The site on 5-hydroxyisourate hydrolase posed a problem of mixed chemistry. Its strands offered hydrophobic side chains such as leucine and tyrosine, interspersed with histidine and serine and bordered by loops with available backbone groups. A binder had to cover the greasy parts while accommodating the polar ones, and this 72-residue minibinder approached them mainly with two helices. Nothing here was measured: every structure and every outcome was computed.

Target sequence: MSAVTTHVLDAAQGKPAADVAVRLETADGKPLPGGAPSATGRTDADGRCRDLGPDRLDAGDYRLTFDTGEYFDRRGTAAFYPEVSITFRITDPEQHHHVPLLLSPFAYSTYRGS

Starting binder: SRRERDLAILRQLIVVGLGPIADQLNPKETEKRARIIIQFHKDSGGRISPEDEELIVEYAKRVVREEVKRRQ

The predicted pose of the binder on its target:
């Protein structure tokens, strides 16, 4: 199971936000463990992205980026954010980090899940 | 407390999720949407008692009503 996972709800529709492109990278531009500059994935039919990089990450700062603009473009919906980026801190590499996103065309909310 | 944290998160999610579409919602649809948001939170590791679920649903109805009144 990847160290970082996410879950996206389309609040305007009241449905999971499927097929949203997601990218994980270090906040400072250094490679992830294993040498890759980023890890990528897409949300599934339930709005989840479970395979997003390595099972372990060092303590440090990371950034999740959601291509929400492309998502709303596919749907023909005007939206304010071309993307959503969330910078967060890992202090204990032994813990899992779940970062949910509640998404609307002109607003969003995020928090640390369990 | 854990309960207070979960309720605070859910209230925030309700405001952000339902406020913008308040003028499109009747009480029945508001309840449906609130329960979807509650399930999203539970799916993200959150916990909520059945009693607190009902408090969140009633909160959602108030948020929608107040937003509609504000726009009038």

Each candidate carried one substitution and was compared with the template, meaning the best design up to that point.

The first candidate changed isoleucine 36 to histidine in the binder's second helix, where the isoleucine lay against the target's Leu9 and Gly14. It was predicted to bind far worse. The histidine hydrogen-bonded to the Gly14 backbone but lost Leu9, and the binder's Arg33 picked up the target's Gln13. The new polar contact was probably poor compensation for hydrophobic packing.

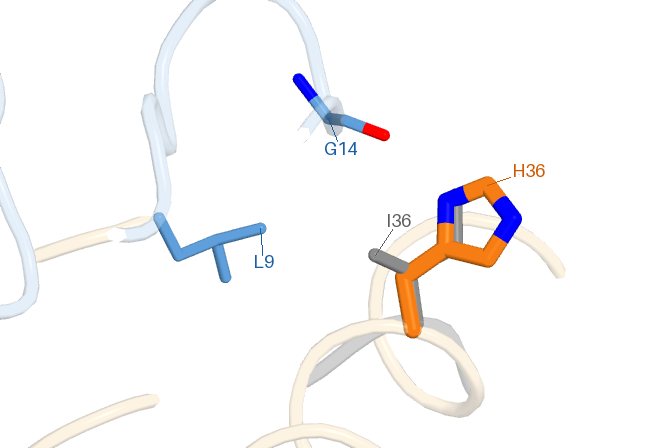
Isoleucine 36 to histidine beside the target's Leu9 and Gly14, with the old side chain gray, the new one orange and target residues blue. The close-ups each come from a single predicted structure, whose polar contacts are dashed; the text goes by what most predictions agree on, which may be fewer bonds.

Further along that helix, aspartate 43 to tyrosine replaced a residue that touched the target's His7 and formed a salt bridge with its Arg48. Predicted binding was worse. The tyrosine contacted both residues and made a backbone hydrogen bond with Arg48, but a neutral side chain could not preserve the charge pairing, which may explain the decline.

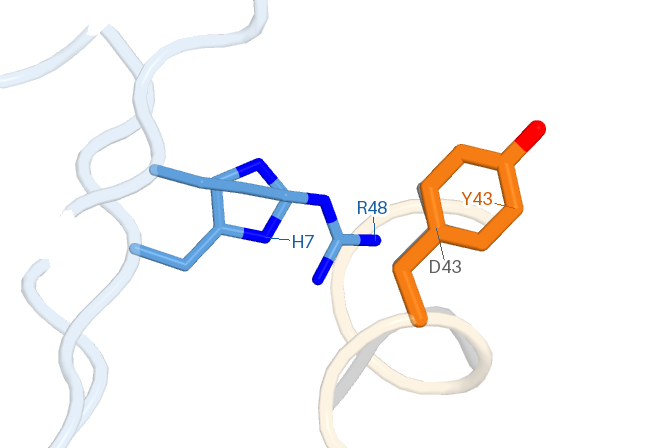
Aspartate 43 to tyrosine, with the target's His7 and Arg48.

In the first helix, isoleucine 9 to arginine altered a side chain resting on the target's Tyr111. This candidate was predicted to bind worse. The arginine still reached Tyr111, and the binder's Phe40 gained the target's Leu102. However, the binder's His41 lost its packing and hydrogen bond with Tyr111, and its Ser44 lost a hydrogen bond to the target's His98. The long, charged side chain seemed to unsettle the neighboring polar contacts.

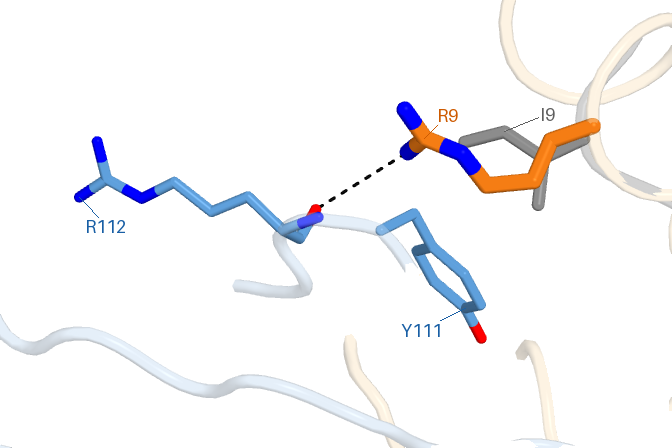
Isoleucine 9 to arginine, with the target's Tyr111 and Arg112.

Phenylalanine 40 to methionine changed a second-helix residue seated among the target's His7, Val8, Leu9, Pro100 and Leu101. The prediction was for much worse binding, and the binder could no longer be placed reliably. Methionine is hydrophobic too, but a flexible chain presumably could not fill this space as a broad, rigid ring did.

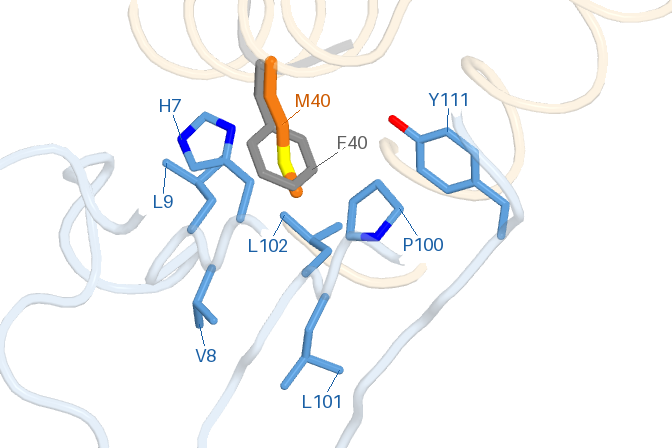
Phenylalanine 40 to methionine, with the target's His7, Val8, Leu9, Pro100, Leu101, Leu102 and Tyr111.

Glutamine 12 to arginine involved a first-helix residue that only grazed the target's Ser109. The candidate was predicted to bind better and became the template. The arginine's contact with Ser109 was just as marginal in this model, so the contacts did not explain the gain.

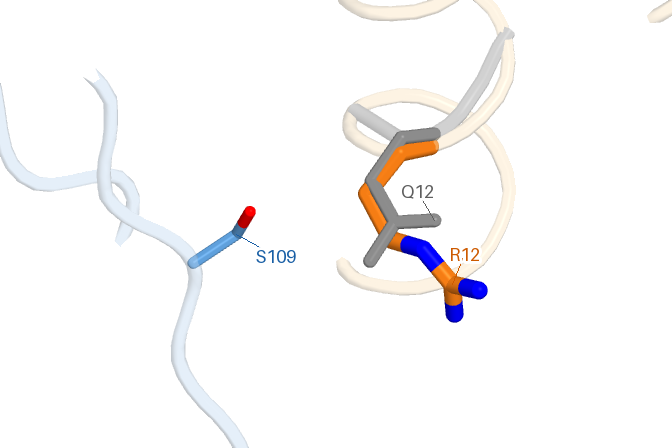
Glutamine 12 to arginine, with the target's Ser109.

With Arg12 carried forward, leucine 13 to valine shortened the adjacent binder residue, which lay against the target's Leu102 and Tyr111. It was expected to bind far worse. Valine kept both partners, while the binder's Val16 gained a backbone hydrogen bond with the target's Ser104 and its Asp43 lost the target's His7. Branching at the beta carbon, which suits a helix less well, may have combined with shorter reach to spoil the fit.

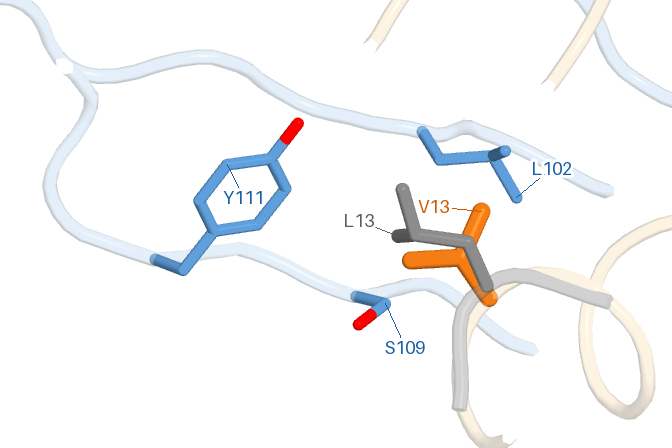
Leucine 13 to valine, with the target's Leu102, Ser109 and Tyr111.

Phenylalanine 40 to alanine removed the binder's ring from its seat between the target's His7 to Leu9 stretch and Pro100 and Leu101. Far worse binding was predicted, and no dependable arrangement of the complex emerged. A methyl group would probably have left most of that surface uncovered.

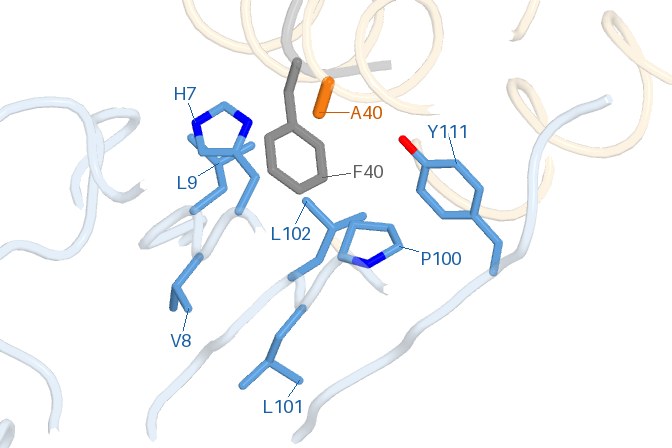
Alanine in place of phenylalanine 40, with the target's His7, Val8, Leu9, Pro100, Leu101, Leu102 and Tyr111.

Isoleucine 36 to methionine returned to the binder's contact with the target's Leu9 and Gly14. This one was predicted to bind worse, though the drop was smaller than with histidine. Methionine retained only Gly14. Both replacements had lost Leu9, suggesting that isoleucine's compact, branched shape mattered along with its hydrophobicity.

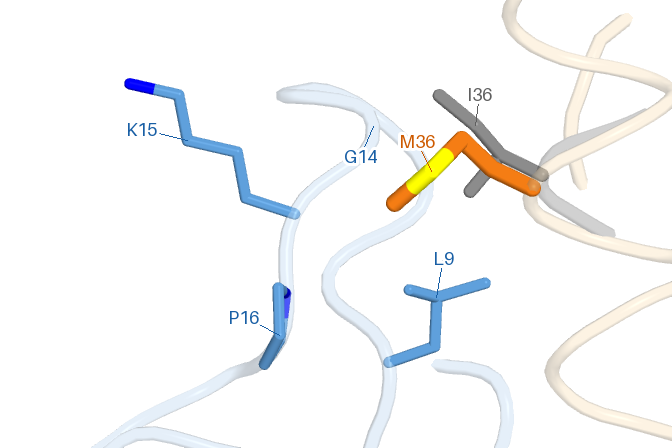
Isoleucine 36 to methionine, with the target's Leu9, Gly14, Lys15 and Pro16.

Next came aspartate 43 to histidine. In the current template's model, the aspartate leaned on the target's His7, without the earlier salt bridge. The computed binding was worse. The histidine made a backbone hydrogen bond with the target's Arg48 but gave up His7. Taken with the tyrosine result, this suggested that a small acidic group suited the neighborhood of Arg48 better than a ring.

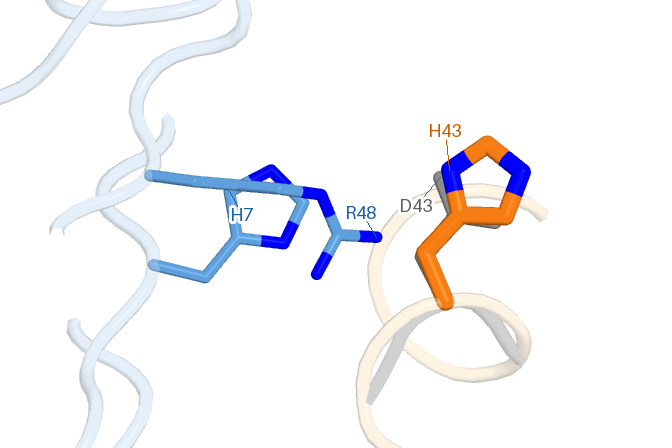
Aspartate 43 to histidine, with the target's His7 and Arg48.

Leucine 13 to isoleucine rearranged the binder side chain touching the target's Leu102 and Tyr111 without changing its size. It was predicted to bind worse, although less severely than valine. Both contacts persisted, and the binder's Phe40 gained Leu102, so lost partners were not the explanation. Beta branching was again a plausible cost, perhaps softened by isoleucine's extra carbon.

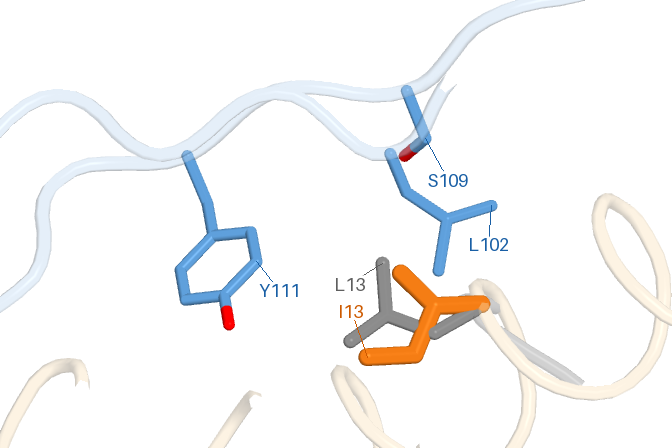
Leucine 13 to isoleucine, with the target's Leu102, Ser109 and Tyr111.

In the loop after the binder's first helix, isoleucine 21 to tyrosine enlarged a residue touching the target's Ala12. Binding was predicted to be far worse. The tyrosine kept Ala12, added the target's Ala11 and hydrogen-bonded to its Ser104, while the binder's Asp43 and Gly45 gained contacts with the target's Arg48 and Ser114, respectively. But the binder's Val16 came away from the target's Leu102, Ala107 and Tyr108. The bulky ring probably levered the first helix out of its seat.

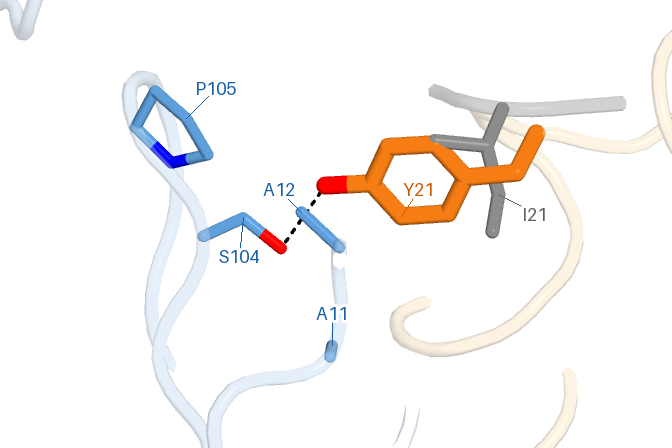
Isoleucine 21 to tyrosine, with the target's Ala11, Ala12, Ser104 and Pro105.

Glycine 45 to proline changed the loop after the second helix, where the glycine just brushed the target's Ser114. This candidate was expected to bind much worse. Proline sat against Ser114 and made a backbone hydrogen bond with it, while the binder's Asp43 lost the target's His7. Glycine allows backbone angles that proline cannot adopt, so strain at the helix end was a likely cause.

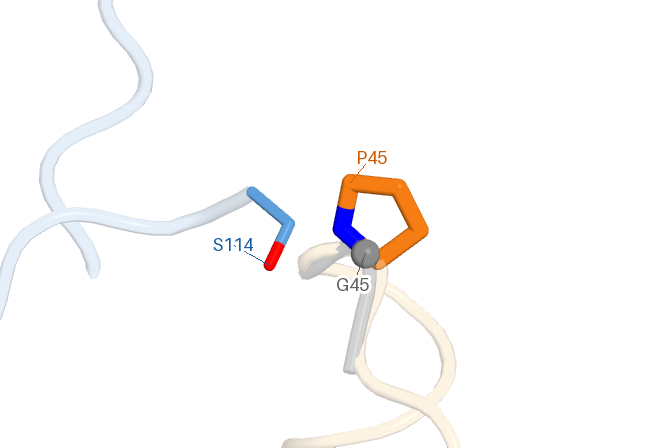
Glycine 45 to proline, with the target's Ser114.

Phenylalanine 40 to leucine put a branched aliphatic group where the binder's ring had met the target's His7, Val8, Leu9, Pro100 and Leu101. It was predicted to bind far worse, and its position on the target was left uncertain. As with methionine and alanine, hydrophobicity without the ring's size and flatness appeared insufficient.

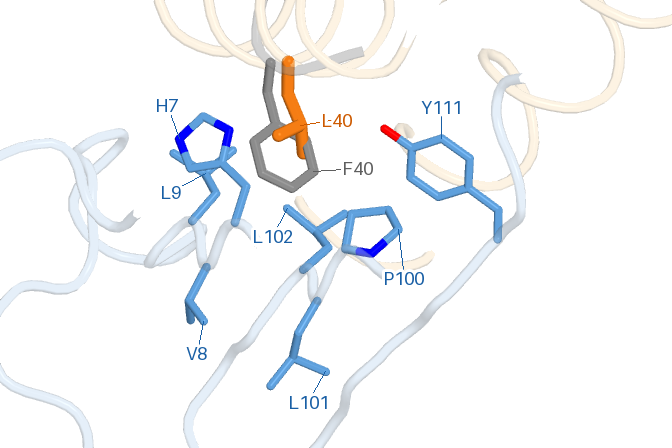
Leucine in place of phenylalanine 40, with the target's His7, Val8, Leu9, Pro100, Leu101, Leu102 and Tyr111.

Proline 20 to glutamate altered a residue in the loop after the first helix that had no consistent partner on the target. Better binding was predicted, and this candidate became the template. The glutamate hydrogen-bonded to the backbone of the target's Phe106 and Ala107 and lay against Phe106. The binder's Val16 also gained a backbone hydrogen bond with the target's Ser104, and its Phe40 reached the target's Leu102. A carboxylate is a good acceptor for backbone amides, and it probably secured this edge without displacing the existing packing.

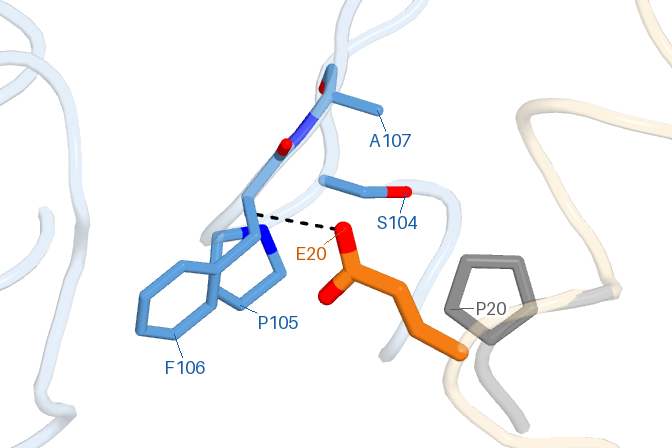
Proline 20 to glutamate, with the target's Ser104, Pro105, Phe106 and Ala107.

On the template carrying Arg12 and Glu20, arginine 33 to isoleucine replaced a second-helix residue that hydrogen-bonded to the backbone of the target's Ala11 and Ala12 and touched its Gly14. The candidate was predicted to bind far worse, with no trustworthy model of the complex. Isoleucine's side chain cannot donate hydrogen bonds, so the binder presumably lost its hold on that target loop.

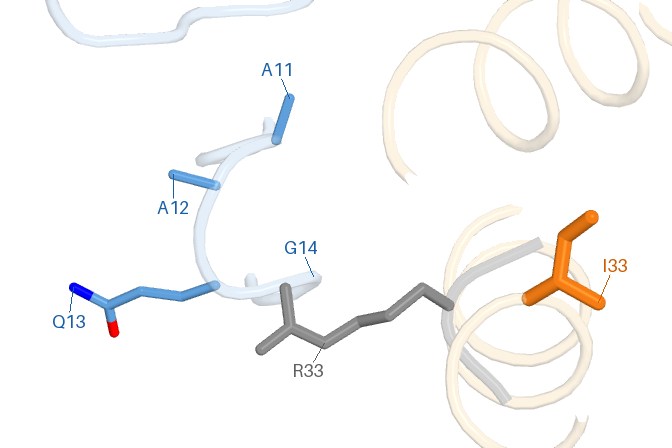
Arginine 33 to isoleucine, with the target's Ala11, Ala12, Gln13 and Gly14.

Valine 16 to leucine lengthened a first-helix residue nestled among the target's Leu102, Ala107, Tyr108 and Ser109, with a backbone hydrogen bond to its Ser104. Predicted binding was much worse. Leucine kept only Ser109, suggesting that the recess was too tight for the longer side chain.

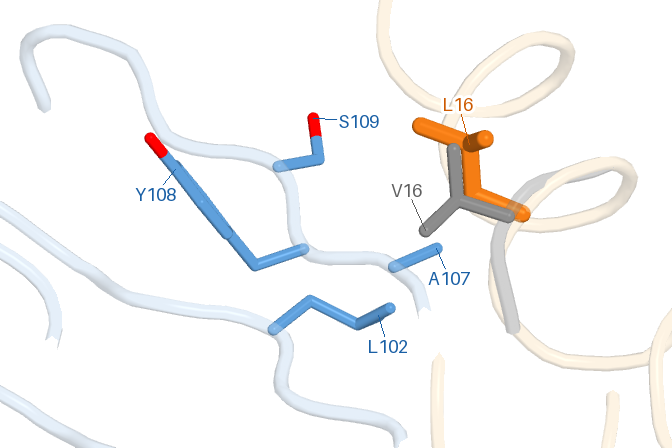
Valine 16 to leucine, with the target's Leu102, Ala107, Tyr108 and Ser109.

The best design overall combined glutamine 12 to arginine with proline 20 to glutamate and was predicted to bind far better than the starting binder. Its interface was modelled with confidence, and there the binder's Arg12 hydrogen-bonded to the target's Ser109, while its Asp43 formed the salt bridge with the target's Arg48.

Final binder: SRRERDLAILRRLIVVGLGEIADQLNPKETEKRARIIIQFHKDSGGRISPEDEELIVEYAKRVVREEVKRRQ

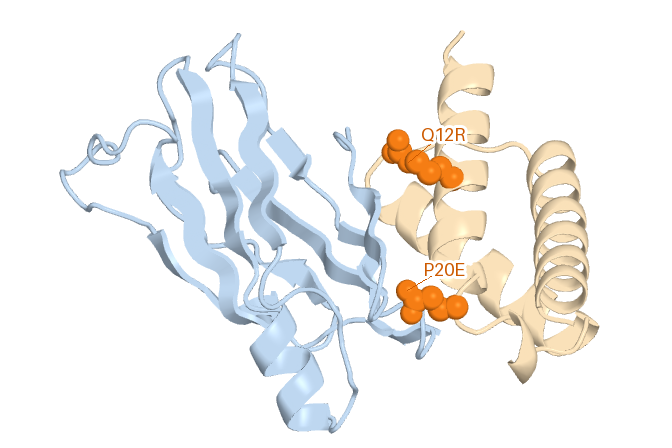
The final complex, with the target pale blue, the binder pale orange and the side chains that differ from the start as orange spheres.

For this target, the predictions favored a closely fitted hydrophobic center on the binder: a phenylalanine ring at 40, leucine at 13, a small valine at 16 and isoleucines at 9, 21 and 36. Around it they favored arginine at 33 and glutamate at 20 to engage the backbone of the target's loops, aspartate at 43 near the target's Arg48, arginine at 12 beside its Ser109, and glycine at 45. The binder's Arg5, Ile37, His41 and Ser44 also contributed contacts, but were never varied.

The predictions went against removing the ring at 40 or the hydrogen-bond donor at 33, adding bulk at 16 or 21, beta branching at 13, rings at 43 and proline at 45. They also disfavored polar replacements at 9 and 36, and even a flexible hydrophobic one at 36. New hydrogen bonds did not make up for disturbed packing, and both predicted gains came at binder positions that had previously made little or no contact with the target.